User: How does this nanobody sit on its target, glutaredoxin-1 from Enterobacteriaceae?

Target: MYTVIFGRAGCPQCARVKELAEKVSKTQDNFEWRYVDIHADGVTRAALEQAAGKPIETVPQIFVDQKHIGSFTEFDKFVRKQFGRIK

Starting design: DVQLVESGGGLVQAGGSLRLSCAASGFTFSDYTMYWGRQAPGKGREWVSFILYGRDFTAYASSVKGRFTISRDNAKNTLYLQMNNLKPEDTALYYCAKAAKGGDDDDIDSWGQGTQVTVSS

Co-folded model of the target and the binder:
């Protein structure tokens, strides 16, 4: 399972997603993840919208095994469903 | 000097396949996210696919998902687009691109000149 998180600097919700991913990775061996800063790594908004199949107004945007999950709320729900409660 | 040179375009019948190549030079290819885009006559530019640097994450426009496959060979500094089950609406000038690093700008840093793909019915 490979998770890609698209975000930017100065984004509180991006920080929340990163913290959650960090916690999951410490307890789940099958959870690999990568954070992509869209500006530093050269990912355009247009490309991100094409990947998601819908307009993207905000970051973070999370993909699991290349499937668009959404932002923090959707990722938190995904993690709970996949791995149960993470402390 | 950054150079992006596309090749592999041509005339093909609907249902056919083509493989495009983009030879890159003048920058550290393996450090950059790379893009394929296209422009049909009378239309704006459309993003087709991208592939992240350092790790294979690929994404596709909905109109080509399942038919096109982006790949890269970092040892050869080459980006590829495998196009299968081509349709007349895929007719366009196809170009590769790299974005600038370290800015807040969504603009593409460099574009290739493009290779023409024409799909006849």
């Amino acid at each position: 399972m490979y998770t890609v998180i698209f975000g930017r600097a100065g984004c509180p919700q991006c920080a929340r997603v990163k913290e959650l991913a960090e916690k999951v990775s410490k307890t789940q061996d099958n959870f690999e993840w990568r954070y992509v800063d869209i500006h530093a790594d050269g990912v355009t908004r247009a490309a991100l919208e094409q990947a998601a199949g819908k307009p993207i107004e905000t970051v973070p945007q999370i993909f699991v095994d290349q499937k668009h999950i959404g932002s923090f709320t959707e990722f938190d729900k995904f993690v709970r469903k996949q791995f149960g409660r993470i402390k | 000097d950054v150079q992006l040179v596309e090749s592999g375009g041509g005339l093909v019948q609907a249902g056919g396949s083509l493989r495009l190549s983009c030879a890159a030079s003048g920058f550290t290819f393996s450090d950059y996210t790379m893009y394929w885009g296209r422009q049909a006559p009378g239309k704006g530019r459309e993003w087709v696919s991208f592939i992240l640097y350092g790790r294979d994450f690929t994404a596709y426009a909905s109109s080509v998902k399942g038919r096109f496959t982006i790949s890269r060979d970092n040892a050869k500094n080459t980006l590829y687009l495998q196009m299968n089950n081509l349709k007349p609406e895929d007719t366009a000038l196809y170009y590769c691109a790299k974005a600038a690093k370290g800015g807040d700008d969504d603009d593409i840093d460099s574009w290739g000149q493009g290779t023409q793909v024409t799909v006849s019915s």

Advisor: The structures and binding effects here are all computed, not measured. With each chain numbered sequentially, the binder's CDR2 loop lies across the target's strands, its Leu52 and Phe57 meeting target Phe6. CDR1 hydrogen-bonds to the target backbone around Gly42, and CDR3 reaches target His39.

User: Binder Tyr53 hydrogen-bonds to target Arg34 and Asp41, Arg55 salt-bridges target Glu32, and Ala100 makes little contact. With serine, leucine and glycine in their respective places, is the binder less sticky?

Advisor: No, it is predicted to be stickier, and all three mutations carry forward. Ser53 bonds to target Arg34, Leu55 has no steady partner and Gly100 stays peripheral, so the contacts don't explain the gain.

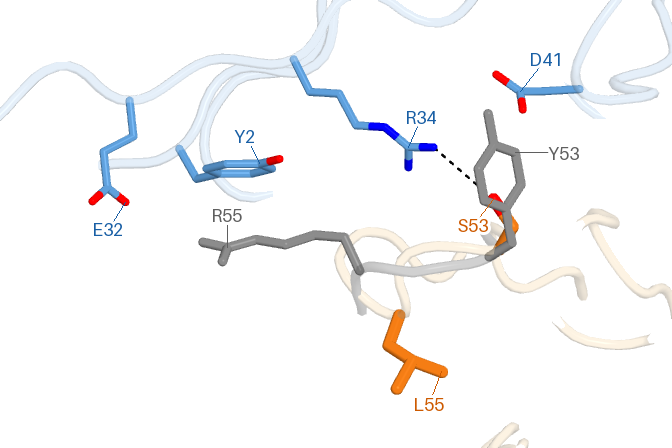
Mutations to Ser53 and Leu55 near target Glu32, Arg34 and Asp41, with old side chains gray, new ones orange and target residues blue. Only one of the repeated predictions is pictured each time, with dashes for its possible hydrogen bonds; some don't hold up in repeat predictions, and the text doesn't count them.

User: Binder Ser53 bonds to target Arg34, Phe57 contacts target Val4, Phe6 and Phe63, and Asp105 bonds to target His39. Should tyrosines in place of Ser53 and Phe57, with leucine in place of Asp105, bind worse?

Advisor: Yes, predicted binding is far worse, with no reliable pose. A hydroxyl at 57 may suit that greasy patch poorly, though it isn't tested alone.

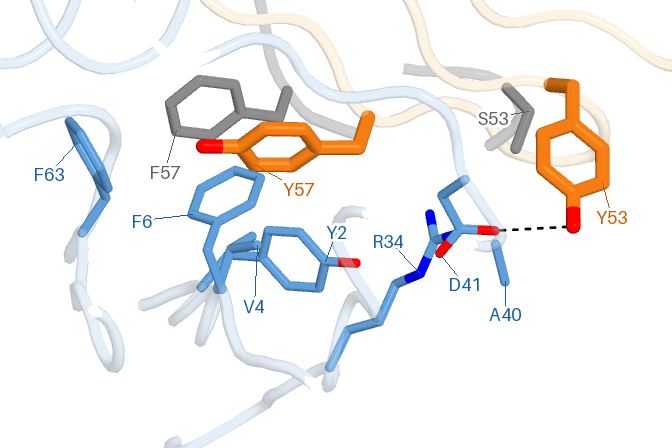
Mutations to Tyr57 and Tyr53 near target Phe6, Arg34 and Phe63.

User: Binder Tyr35 bonds to the target backbone at Gly42 and Thr44, and Asp106 at target Arg45. Verdict on phenylalanine in place of Tyr35, with serines in place of Asp105 and Asp106?

Advisor: Highly detrimental, by prediction. No trustworthy pose emerges, possibly because phenylalanine lacks tyrosine's hydrogen-bonding hydroxyl.

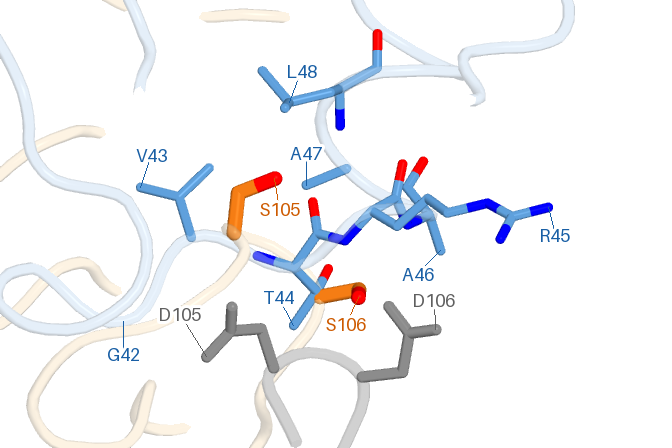
Mutations to Ser105 and Ser106, overlaid on the earlier pose near target Thr44 and Arg45.

User: Binder Thr58 bonds to target Gln66. What is the impact of glutamine in its place, leucine in place of Tyr35 and serine in place of Asp106?

Advisor: Strongly negative, the predictions say, with placement uncertain. This candidate and the previous one both lose Tyr35 and Asp106, suggesting that at least one matters.

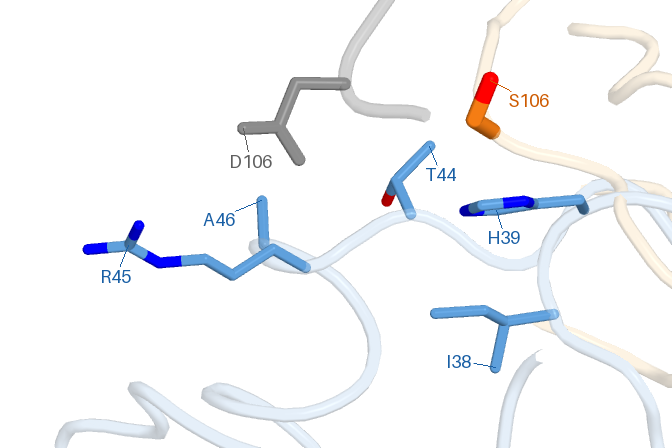
The mutation to Ser106, overlaid on the earlier pose near target Arg45.

User: Binder Asp56 contacts target Tyr2 and salt-bridges target Arg34. Is binding better with proline in its place, tyrosine in place of Ser53 and arginine in place of the unpartnered Leu55?

Advisor: Yes, it is predicted to be better, making this the best design so far. Tyr53 regains target Asp41, while Arg55 regains target Glu32 and bonds through its backbone to target Tyr2 and Arg34. Pro56 makes little contact but may stiffen the loop.

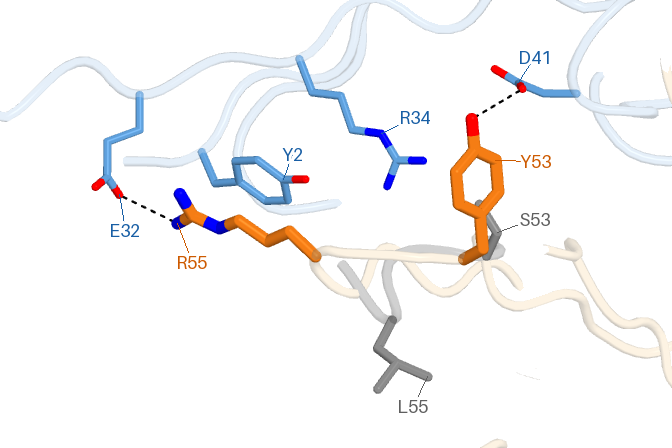
Mutations to Tyr53 and Arg55 near target Tyr2, Glu32, Arg34 and Asp41.

User: Binder Thr33 bonds to target Asp41's backbone, Phe50 rests on target Ala47, and Asp105 now lacks a steady partner. Is the binder less sticky with isoleucine, aspartate and serine in their respective places?

Advisor: Yes, far less sticky as modelled, with no dependable pose. Isoleucine's side chain cannot hydrogen-bond, and aspartate probably puts charge against a nonpolar surface.

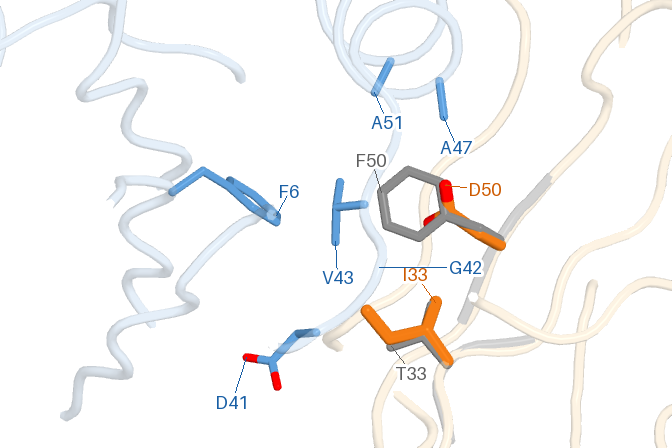
Mutations to Asp50 and Ile33, overlaid on the earlier pose near target Asp41 and Ala47.

User: Binder Asp106 now only grazes target Thr44. Should glycine in its place bind worse?

Advisor: No, about the same is expected, and Asp106 stays. Glycine grazes the same residue, so this side chain seems dispensable here.

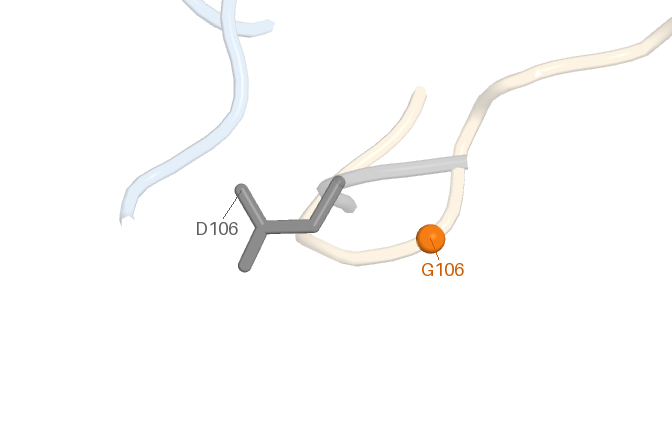
Glycine in place of Asp106, with the old binder overlaid on the new pose.

User: Binder Tyr53 engages target Arg34 and Asp41, while Gly54 brushes that arginine. Verdict on arginine in place of Tyr53, asparagine in place of Gly54 and glycine in place of Asp106?

Advisor: Detrimental, as computed. Arg53 salt-bridges target Asp41 and the other two remain marginal, but binder Arg55 loses some contact with target Tyr2 and Glu32. Since Gly106 alone is neutral, the CDR2 mutations are the likelier cause.

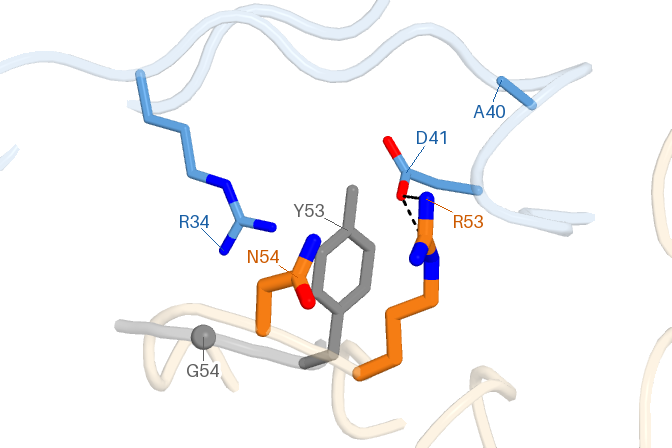
Mutations to Arg53 and Asn54 near target Arg34 and Asp41.

User: How would you describe the impact of asparagine in place of Thr33, which bonds to target Asp41's backbone?

Advisor: Positive, by prediction, and it carries forward. Asn33 keeps that bond, while binder Tyr35, Phe50 and Tyr53 gain packing against target Thr44, Val43 and Arg34, respectively. The amide's reach may let these rings settle closer.

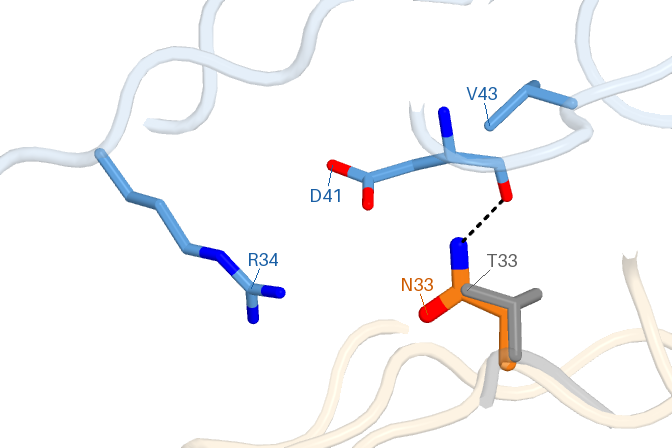
Asparagine in place of Thr33 near target Asp41 and Val43.

User: Binder Phe50 covers target Val43 and Ala47, while Arg55 and Lys101 salt-bridge target Glu32 and Asp41. Is binding better with tyrosine, asparagine and tyrosine in their respective places?

Advisor: No, it is predicted to be much worse, and the pose is unresolved. Losing both positive charges opposite acidic residues is a plausible cause.

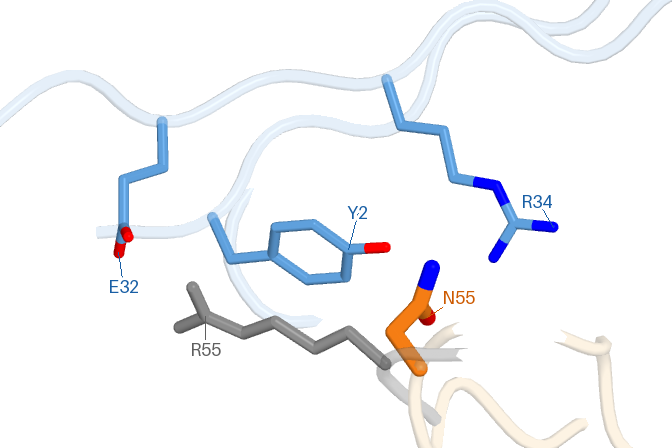
The mutation to Asn55, overlaid on the earlier pose near target Tyr2 and Glu32.

User: Binder Phe57 nestles against target Val4, Phe6, Ala51, Phe63 and Gln66. With glutamine in its place, is the binder less sticky?

Advisor: Yes, far less, by prediction, with no convincing pose. A polar amide probably cannot replace a ring on this largely hydrophobic patch.

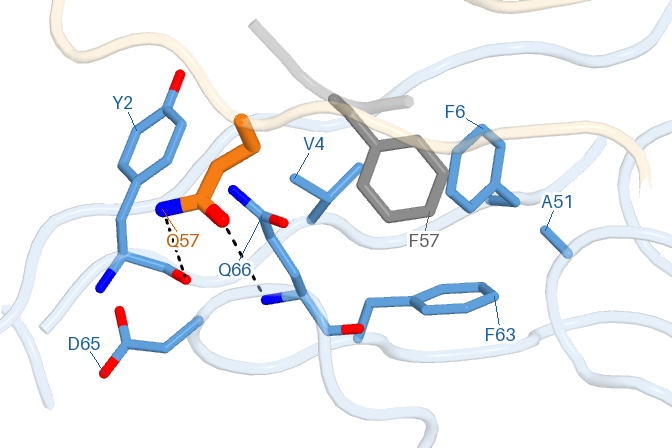
Glutamine in place of Phe57 near target Val4, Phe6 and Phe63.

User: Should tryptophan in place of Lys101, the partner of target Asp41, bind worse than the best design so far?

Advisor: Yes, far worse is expected. Trp101 only skims target His39 and Ala40, and binder Tyr35 lets go of target Thr44. The salt bridge appears important, though added bulk may also hurt.

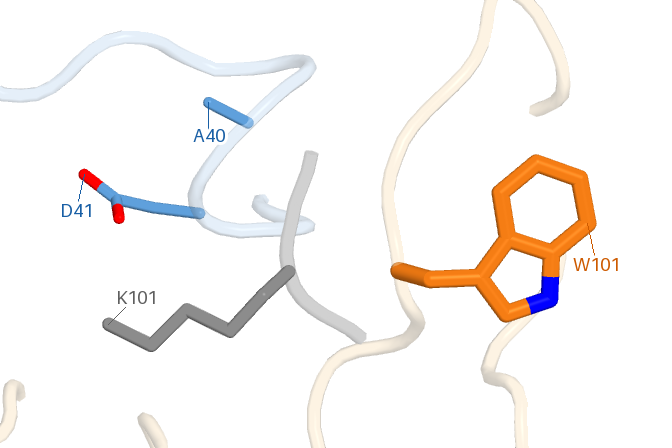
Tryptophan in place of Lys101 near target Ala40 and Asp41.

User: Verdict on alanine in place of Gly54, which scarcely meets target Arg34?

Advisor: Very detrimental, as modelled. Alanine is equally marginal, but binder Tyr53 loses its backbone bond and packing with target Arg34. The loop may need a backbone shape that glycine adopts most easily.

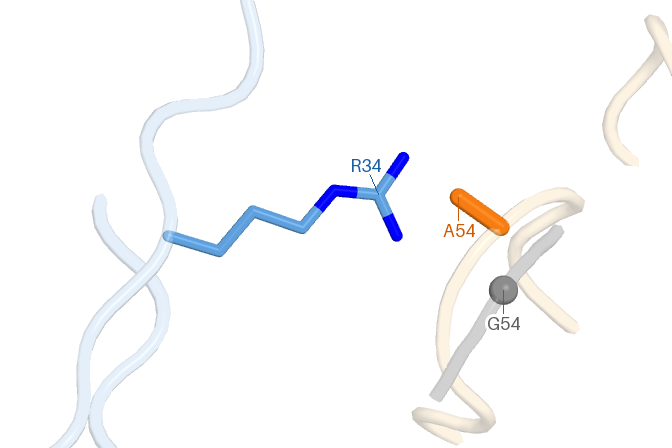
Alanine in place of Gly54 near target Arg34.

User: What is the impact of valine in place of Ala59, which lies against target Gln50 and Ala51?

Advisor: Negative, by prediction. Valine keeps both contacts, but binder Leu52 loses target Phe6, perhaps because the extra bulk shifts CDR2.

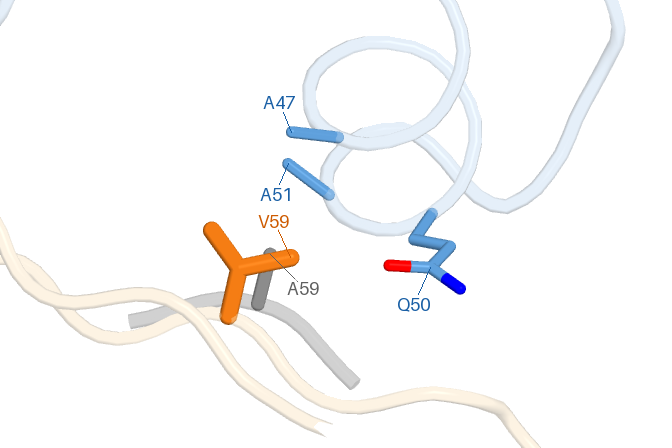
Valine in place of Ala59 near target Gln50 and Ala51.

User: Binder Asn33 bonds to target Asp41, Ala99 rests on target Gly42, and Gly100 brushes that stretch. Is binding better with threonine, isoleucine and proline in their respective places?

Advisor: No, computed binding is far worse. Ile99 adds target Thr44, Pro100 stays marginal and CDR3 gains bonds to target His39. However, Thr33 lacks the bond, and the packing that came with Asn33 disappears, which may outweigh those gains.

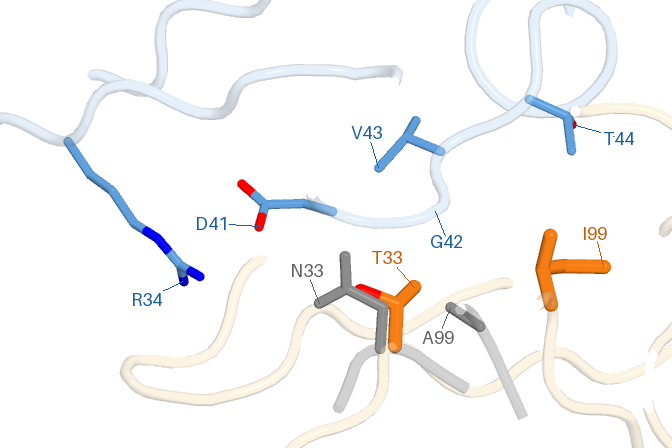
Mutations to Ile99 and Thr33 near target Asp41, Gly42 and Thr44.

User: With just asparagine in place of Ala99, over target Gly42, is the binder less sticky?

Advisor: Yes, much less, as predicted. That contact persists, but binder Tyr35, Phe50 and Leu52 each lose some packing. Like isoleucine, the larger residue may wedge the surfaces apart.

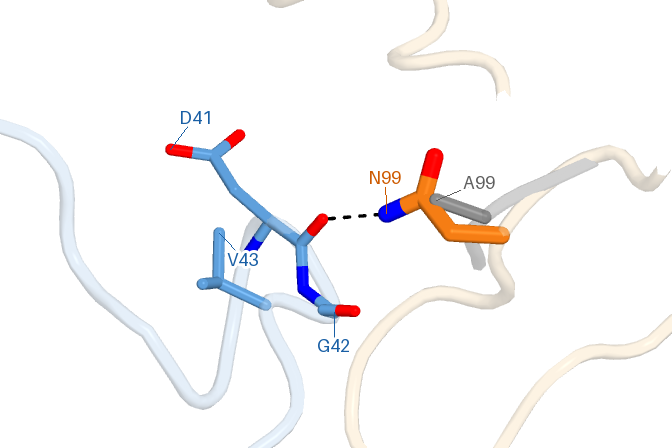
Asparagine in place of Ala99 near target Gly42.

User: Binder Leu52 contacts target Phe6, Arg34 and Val36, Lys101 pairs with target Asp41, and Gly102 bonds to target Ala40's backbone. Should glutamine, arginine and methionine in their respective places bind worse?

Advisor: Yes, predicted binding is worse. Gln52 keeps only target Phe6, and the salt bridge and backbone bond vanish. A new bond from binder Gly100 to target Gly42 apparently cannot compensate.

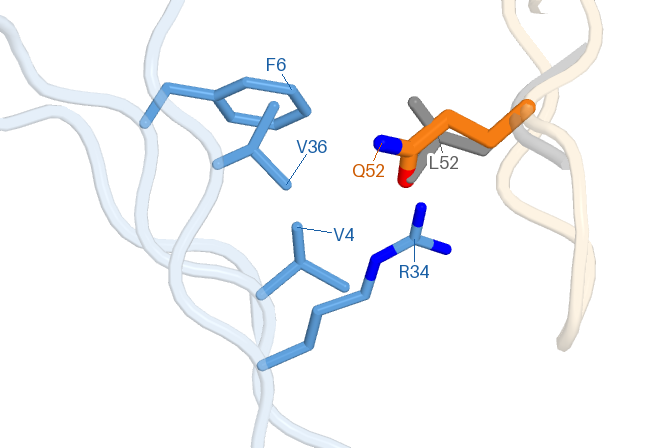
Glutamine in place of Leu52 near target Phe6, Arg34 and Val36.

User: Given those same original contacts, what is the verdict on glutamate in place of Leu52, valine in place of Ala59 and arginine in place of Gly102?

Advisor: Severely detrimental, by prediction, with no credible pose. Val59 already hurts alone, and a charge beside target Phe6 may add to the cost.

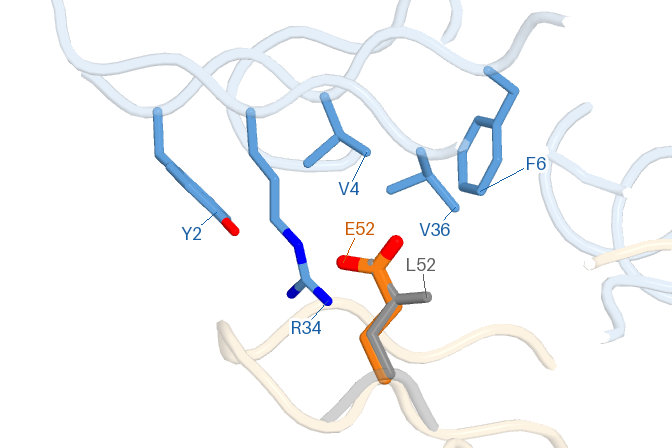
The mutation to Glu52, overlaid on the earlier pose near target Phe6 and Val36.

User: Which design is best overall?

Advisor: The one with asparagine in place of Thr33, proline in place of Asp56 and glycine in place of Ala100. It is predicted to bind far better than the start, with moderate confidence in its interface.

Final design: DVQLVESGGGLVQAGGSLRLSCAASGFTFSDYNMYWGRQAPGKGREWVSFILYGRPFTAYASSVKGRFTISRDNAKNTLYLQMNNLKPEDTALYYCAKAGKGGDDDDIDSWGQGTQVTVSS

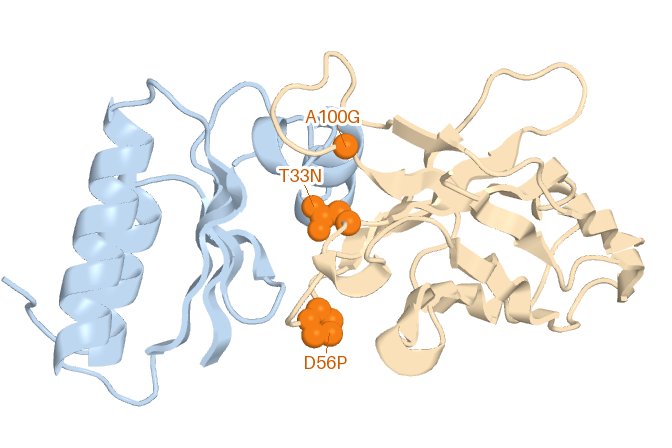
The final complex, with the target pale blue, the binder pale orange and side chains that differ from the start as orange spheres.

User: What does this target want from a binder?

Advisor: The predictions favor hydrophobic Phe57 and Leu52 over the strands around target Phe6, with Phe50 against target Val43 and Ala47. They favor hydrogen-bonding Asn33 and Tyr35 along the target backbone from Asp41 to Thr44, aromatic Tyr53 beside target Arg34, and positive Lys101 and Arg55 opposite target Asp41 and Glu32. Single mutations support Asn33, Phe57 and Lys101, while the rest rely on contacts and combined changes.

They also favor keeping binder Gly54, Ala59 and Ala99 small. They disfavor added bulk there, polar groups on the hydrophobic patch, and giving up the Lys101 salt bridge.